# Nanobody design against a MarR family protein from Bacillota

Target, a MarR family protein: MLQSGNFIRLQESFTELIKNYRETYRSSMLDELEWSDLTFKQFVYLDTILKMNKPTYSEIAKKFNITKPSVTAMVNKLIGLGYLERVQSVDDRRVYHISVGAKGRIMLAIEHNSVTGFAQQITSSLTEAEATTYIALTKKINAQYIPKKN

Starting nanobody, numbered sequentially rather than by an antibody scheme: QVQLVESGGGLVQAGGSLRLSCAASGRTFSLQSMGWFRQAPGKEREIVGAILLYTDFAYYADSVRGRVTISRDYAQNTVYLQMNSLKPEDTAVYYCAASDFVVMLLRLRQKSFFYWGQGTQVTVSS

Predicted structure:
């Protein structure tokens, strides 16, 4: 168990780390484009769809383990915002394939740039031994994580 | 330390096509953008186009729009420049460039790219 002083110091340190991440290249790029940031849900949809490589509505619903009407509502909203596109299947006119549009690909690239830049900043600030320990500690913490569901 | 090696240059007749390759090696995991530049004899080096590596989104200078395509293979370490309908004015040394940052269309400048290849000659005969 951490003593109360160590808990507070960790809380303050973690808060500063999050602040530094949020002030990476992402903010300046979004300001220059005058674009709004993605919500976390929007990011999850875009990144997952990019990695699934032109999935159908049904495939997306199965991937997220939610109903097809729920996926359709969110995907169509993201198409309206310019993040996603759809193309009718040549094999079955009732089937659409969903892809990430130009704006979505730019937003995902900016997010990836920020994550990569942040990881580089962390590793450049540490010795090899410190980085090895840091990775081991984060793995230990993540292995104990029990997400709250239902 | 990233090394870039261009290949695929050569002599081609006007109206022809050519595909250039750029192989990246070294610490390539941090690369976010790759691009193509060219320099004709007696002229300044100019942008041809660039690609965002995470999402494969590519964009091009107005002077070549519609005639070139930038793509890459799934291994993420080789970028291609497909050039069609070549003209004698496309004769230049073509350079591959890379950056650790996302480089947007309005920021396609030499100083935005940190790593450079040695170049490959493209000659278009009339």
């Amino acid at each position: 168990m951490l003593q109360s002083g160590n808990f507070i110091r960790l809380q303050e340190s973690f808060t500063e780390l999050i602040k530094n991440y949020r002030e990476t290249y992402r903010s300046s790029m979004l300001d220059e484009l005058e674009w709004s940031d993605l919500t976390f849900k929007q990011f999850v949809y875009l990144d997952t769809i990019l990695k699934m490589n032109k999935p159908t509505y049904s495939e997306i619903a199965k991937k997220f383990n939610i109903t097809k009407p729920s996926v359709t509502a969110m995907v169509n909203k993201l198409i309206g915002l310019g993040y996603l596109e759809r193309v009718q299947s040549v094999d079955d006119r009732r089937v659409y394939h969903i892809s990430v549009g130009a704006k979505g690909r730019i937003m995902l690239a900016i997010e990836h740039n920020s994550v990569t830049g942040f990881a580089q900043q962390i590793t450049s600030s540490l010795t090899e031994a410190e980085a090895t320990t840091y990775i081991a500690l984060t793995k230990k913490i993540n292995a104990q994580y029990i997400p709250k569901k239902n | 330390q990233v090394q870039l090696v261009e290949s695929g240059g050569g002599l081609v007749q006007a109206g022809g096509s050519l595909r250039l390759s750029c192989a990246a090696s070294g610490r390539t995991f941090s690369l976010q953008s790759m691009g193509w530049f060219r320099q004709a004899p007696g002229k300044e080096r100019e942008i041809v186009g660039a690609i965002l590596l995470y999402t494969d989104f590519a964009y091009y200078a107005d002077s070549v729009r519609g005639r070139v395509t930038i793509s890459r293979d799934y291994a993420q370490n080789t970028v291609y420049l497909q050039m069609n309908s070549l003209k004698p004015e496309d004769t230049a040394v073509y350079y591959c460039a890379a950056s650790d940052f996302v480089v947007m269309l309005l920021r396609l400048r030499q100083k935005s790219f940190f790593y450079w290849g040695q170049g490959t000659q493209v000659t278009v005969s009339s």

All structures and binding outcomes here were predicted, not measured.

Variant 1. As a result of L52I, D100E and R107E, much of the starting design's predicted affinity was lost. In that baseline, binder L52 in CDR2 lay against target I106 and A109. In CDR3, R107 formed a salt bridge with target E32, and D100 grazed target N113. The variant could not be placed reliably. Putting a negative charge opposite E32 was a plausible cause, though no replacement was isolated.

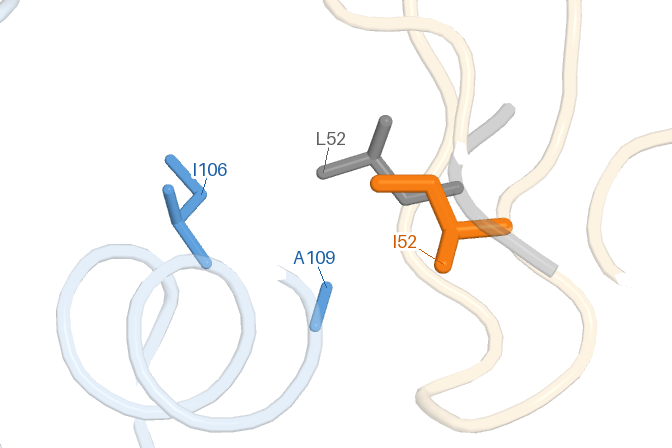
L52I beside target I106 and A109, with the old side chain gray, the new one orange and target residues blue. Throughout, dashed lines are the polar contacts of just the one model drawn; some don't hold up in repeat predictions, and the text doesn't count them.

Variant 2. What Y54W and V102T did to predicted binding, relative to the baseline, was reduce it sharply. Binder Y54 in CDR2 had hydrogen-bonded to target D47 and rested on L108 and H112. Binder V102 in CDR3 had nestled among target M29, A109, I110 and N113. No dependable complex emerged. Tryptophan lacks tyrosine's hydroxyl, and threonine brings a polar group to a largely hydrophobic site, so either could have done the damage.

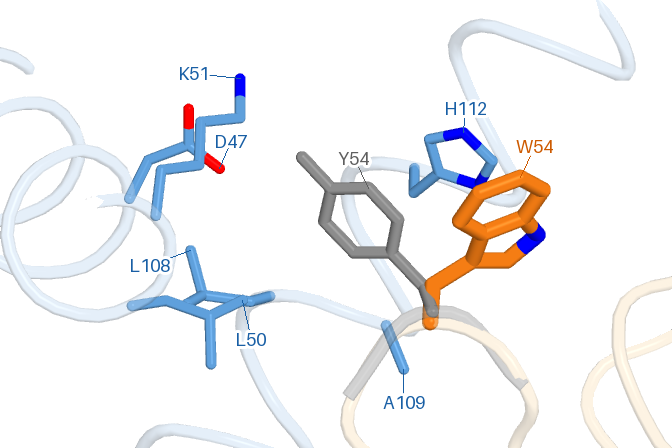
Y54W superimposed on the earlier pose, with target D47, L108 and H112 among its neighbors.

Variant 3. With S30D and L52V in place, the modelled binder appeared to underperform the baseline by a wide margin. Binder S30 in CDR1 had only brushed target T116 and Q120, and the variant's position was uncertain. The shorter valine may have fallen short of target I106 and A109, but the added charge could also have mattered.

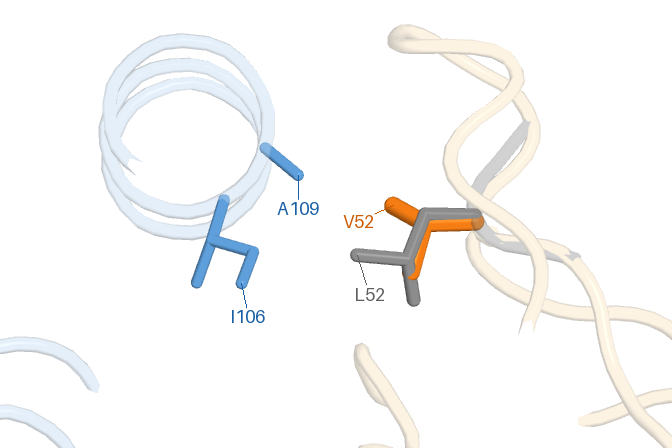
L52V laid over the earlier pose, next to target I106 and A109.

Variant 4. Following M104L, the target was predicted to be bound better than by the baseline. Binder M104 in CDR3 had touched target L33 and I106, whereas leucine kept only L33, so the contacts did not explain the gain. A less flexible hydrophobic side chain may have cost less to hold in place. M104L was carried forward.

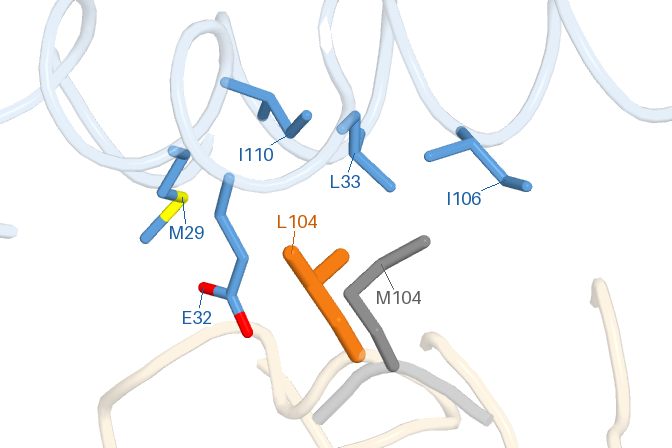
M104L among target M29, E32, L33, I106 and I110.

Variant 5. With S33T, D100F and F101Q in place, predicted binding rose. Binder position 33 in CDR1 had no lasting target contact in either form. CDR3 positions 100 and 101 still skimmed target N113, and the latter lost a faint touch on Y25. Nearby, binder V102 regained its packing on target I110, and binder L104 reached target M29. This suggested an indirect effect on loop shape, attributable to no single replacement. All three entered the baseline.

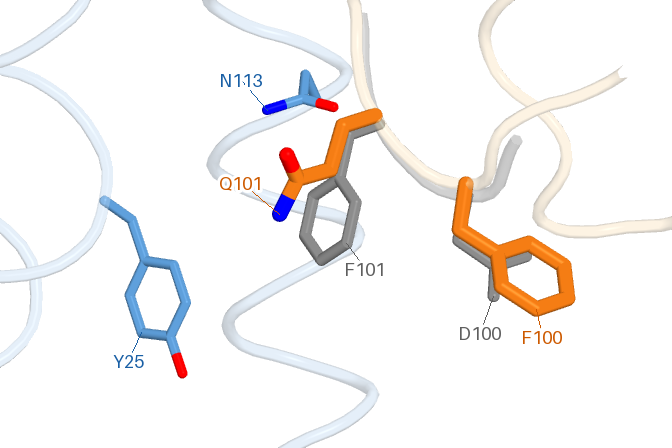
F101Q and D100F with target Y25 and N113.

Variant 6. Scoring of L52I and R107H placed the variant far below the baseline in predicted binding. Its placement was too uncertain to assign contacts. Histidine, shorter than arginine and mostly uncharged, was unlikely to preserve the salt bridge to target E32. Isoleucine branches next to the backbone and may have fitted target I106 and A109 poorly. As in variant 1, the effects could not be separated.

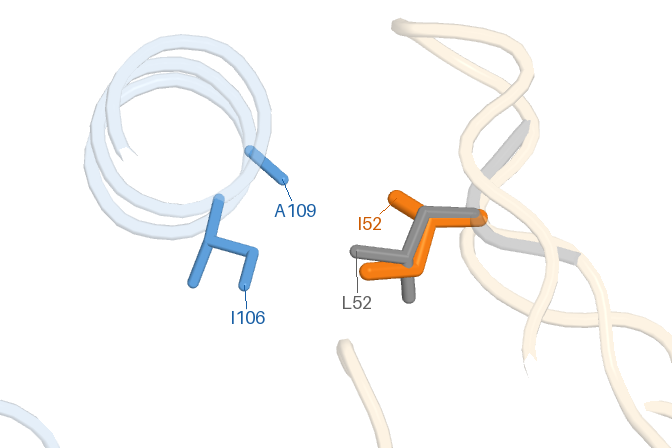
L52I facing target I106 and A109.

Variant 7. As a result of T55Q, predicted affinity dropped steeply. Binder T55 in CDR2 had sat against target L50, R105 and L108, making hydrogen bonds with R105 that involved the backbone of each partner. Glutamine yielded no credible binding pose, suggesting that this close approach left little room for a longer side chain.

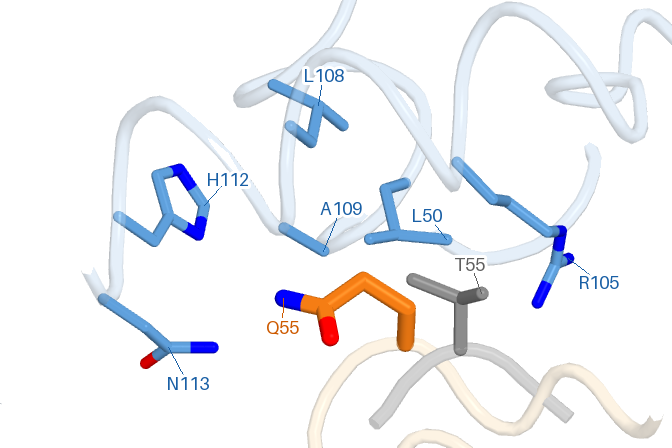
T55Q with nearby target residues including L50, R105 and L108.

Variant 8. What F57Y did to predicted binding was essentially nothing. Both rings at this CDR2 position lay against target A102, R105 and I106. The aromatic surface apparently did the work, with no clear benefit from a hydroxyl. The baseline kept F57.

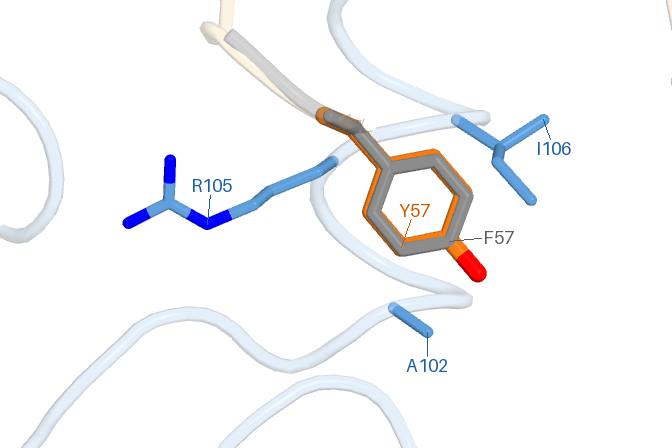
F57Y against target A102, R105 and I106.

Variant 9. With L106R and F114D in place, the modelled binder appeared to outbind the baseline. Neither CDR3 position had engaged the target consistently. Afterward, binder R106 lightly touched target E32, binder L104 also packed against E32, and binder D114 remained out of contact. A positive charge near that glutamate may have helped, but a contribution from F114D could not be excluded. Both replacements were kept.

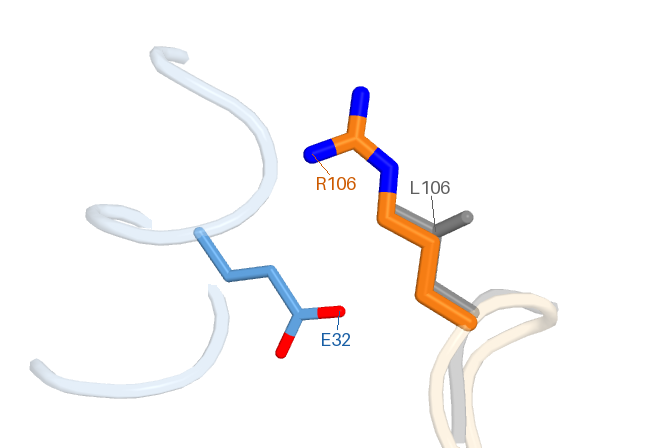
L106R near target E32.

Variant 10. Following T55V, Q101E and R107S, the target was expected to be bound less well than by the baseline. Binder V55 kept its backbone hydrogen bond to target R105 and added contact with A109, but lost L50 and the bond to R105's backbone. Binder S107 gave up the salt bridge to target E32. Packing also disappeared between binder L52, Y54 and V102 and target I106, L108 and I110, respectively. A new hydrogen bond from binder E101 to target N113 apparently did not compensate.

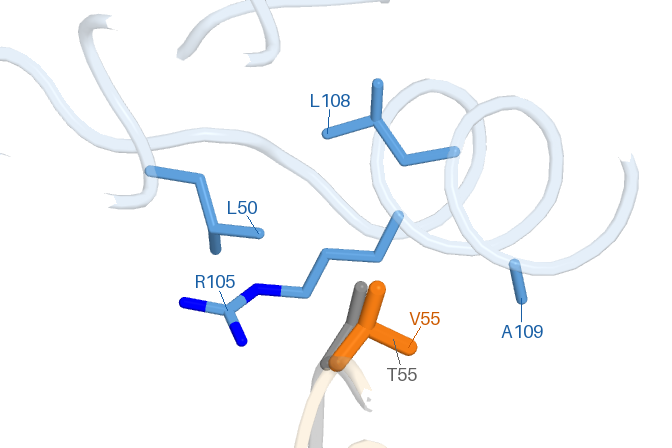
T55V among target L50, R105, L108 and A109.

Variant 11. With L31I and V103L in place, computed binding fell. These positions, in CDR1 and CDR3, made no persistent target contact before or after. Yet binder Q32 lost its hydrogen bond to target H112, and binder R107 stopped packing against target E32. Even conservative replacements may have shifted the loops that presented the contacting residues.

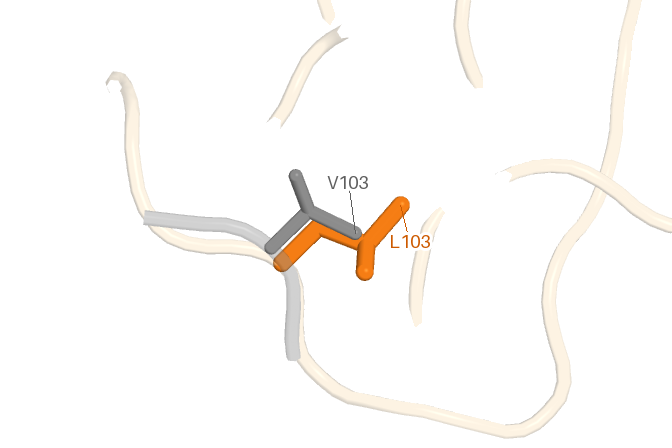
V103L, with no target residue close enough to be drawn.

Variant 12. Scoring of R106K placed its predicted binding level with the baseline. The lysine packed on target E32, which arginine had only grazed, while binder L104 lost its own contact there. Either positive side chain seemed acceptable beside the glutamate, and R106 stayed.

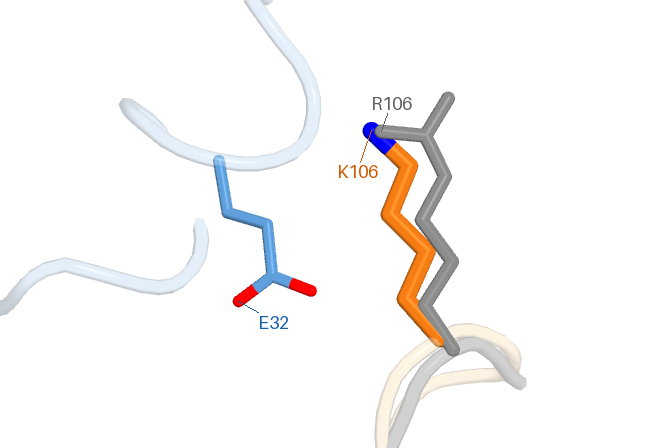
R106K beside target E32.

Variant 13. As a result of L52I, F100Y and Q101K, a great deal of predicted affinity was lost. Binder I52 no longer reached target I106 and scarcely met A109, while binder Y100 and K101 only skimmed target N113. Binder Q32 lost its bond to target H112, and binder T55 and V102 came away from target L108 and I110, respectively. Every variant with isoleucine or valine at 52 had fared much worse, implicating branching near the backbone, although neither was tested alone.

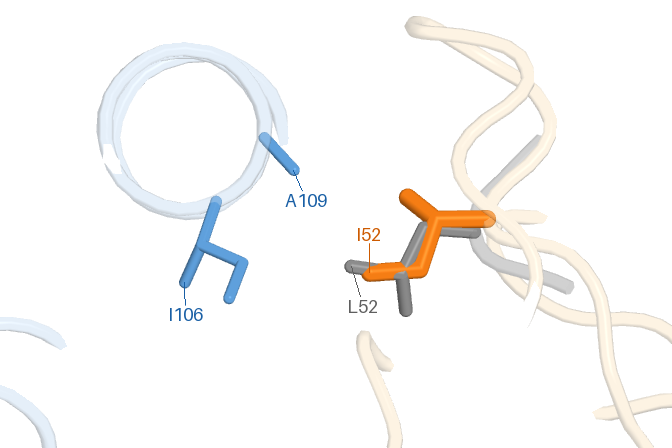
L52I alongside target I106 and A109.

Variant 14. What Q32L, Y54S and F57K did to predicted binding was weaken it severely. Binder Q32 in CDR1 had hydrogen-bonded to target H112, T116 and the backbone of N113, which a leucine side chain cannot do. The other replacements removed the CDR2 rings that covered target L108 and H112, and A102, R105 and I106. No convincing pose remained, and the loss could not be apportioned.

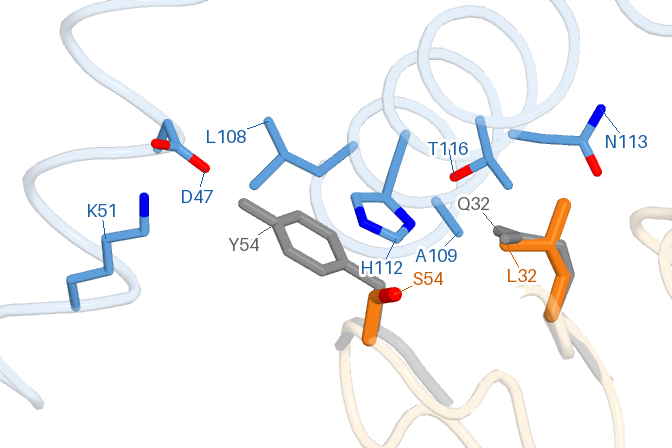
Y54S and Q32L overlaid on the earlier pose, near target residues including D47, H112, N113 and T116.

Variant 15. With L52W in place, the modelled binder appeared to fall far short of the baseline. Leucine had fitted against target I106 and A109, but the tryptophan variant found no reliable placement. The double ring was probably too bulky for that space.

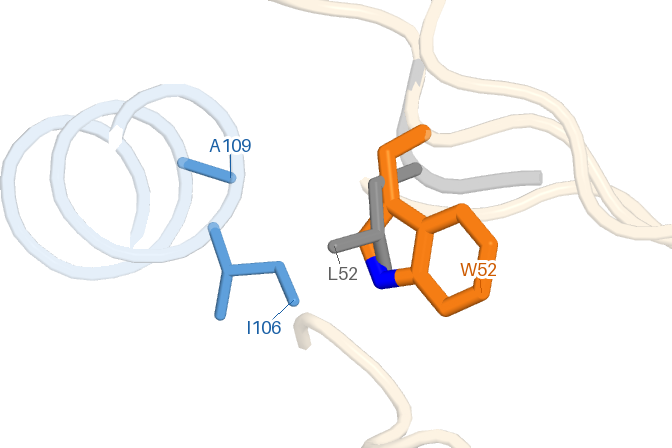
L52W next to target I106 and A109.

Variant 16. Following L52F and S112N, the target was predicted to be bound about as well as by the baseline. Binder F52 preserved the packing on target I106 and A109, and binder position 112 in CDR3 had no stable contact either way. Phenylalanine, like leucine, branches farther from the backbone than isoleucine or valine, and it is smaller than tryptophan, which may explain its fit. Neither replacement was adopted.

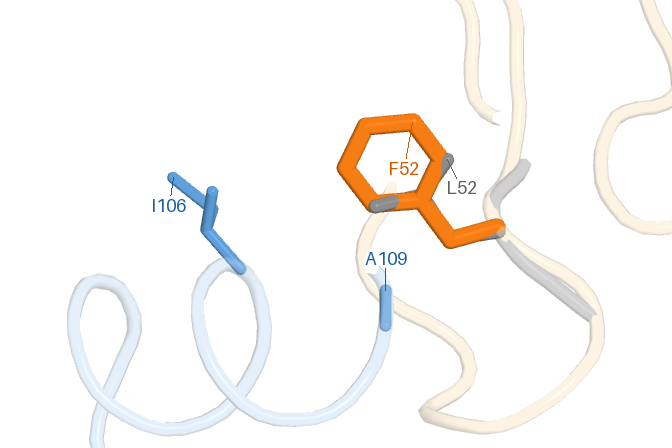
L52F with target I106 and A109.

The best design was variant 9, carrying S33T, D100F, F101Q, M104L, L106R and F114D. Its predicted binding was far better than the starting design's, and its interface was modelled with moderate confidence.

Final nanobody: QVQLVESGGGLVQAGGSLRLSCAASGRTFSLQTMGWFRQAPGKEREIVGAILLYTDFAYYADSVRGRVTISRDYAQNTVYLQMNSLKPEDTAVYYCAASFQVVLLRRLRQKSFDYWGQGTQVTVSS

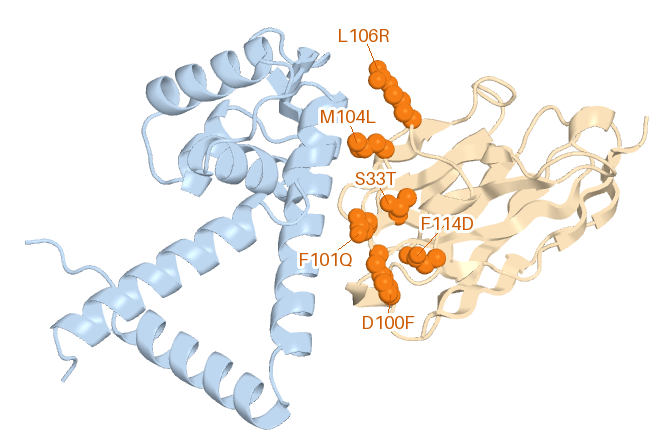
The whole final complex, with the target pale blue, the binder pale orange and side chains that differ from the start as orange spheres.

The predictions favored a binder that covered the target's helical surface from A102 to H112 with CDR2. That meant leucine or phenylalanine at binder position 52, tyrosine at 54 reaching target D47, a compact threonine at 55 bonding to target R105, and phenylalanine or tyrosine at 57. Binder Q32 supplied hydrogen bonds around target H112, N113 and T116. In CDR3, they favored hydrophobic V102 and L104 against target M29, L33 and I110, with binder R107 and a positive residue at 106 beside target E32. The preferences at binder positions 32, 54, 102 and 107, and for charge at 106, rested on contacts and combined replacements.

Every improving variant altered CDR3 and left CDR2 intact. The predictions disfavored tryptophan at 52, glutamine at 55 and, less certainly, isoleucine or valine at 52, removal of the CDR2 rings, and loss of the salt bridge to target E32. They also argued against assuming that loop residues without target contacts were free to change.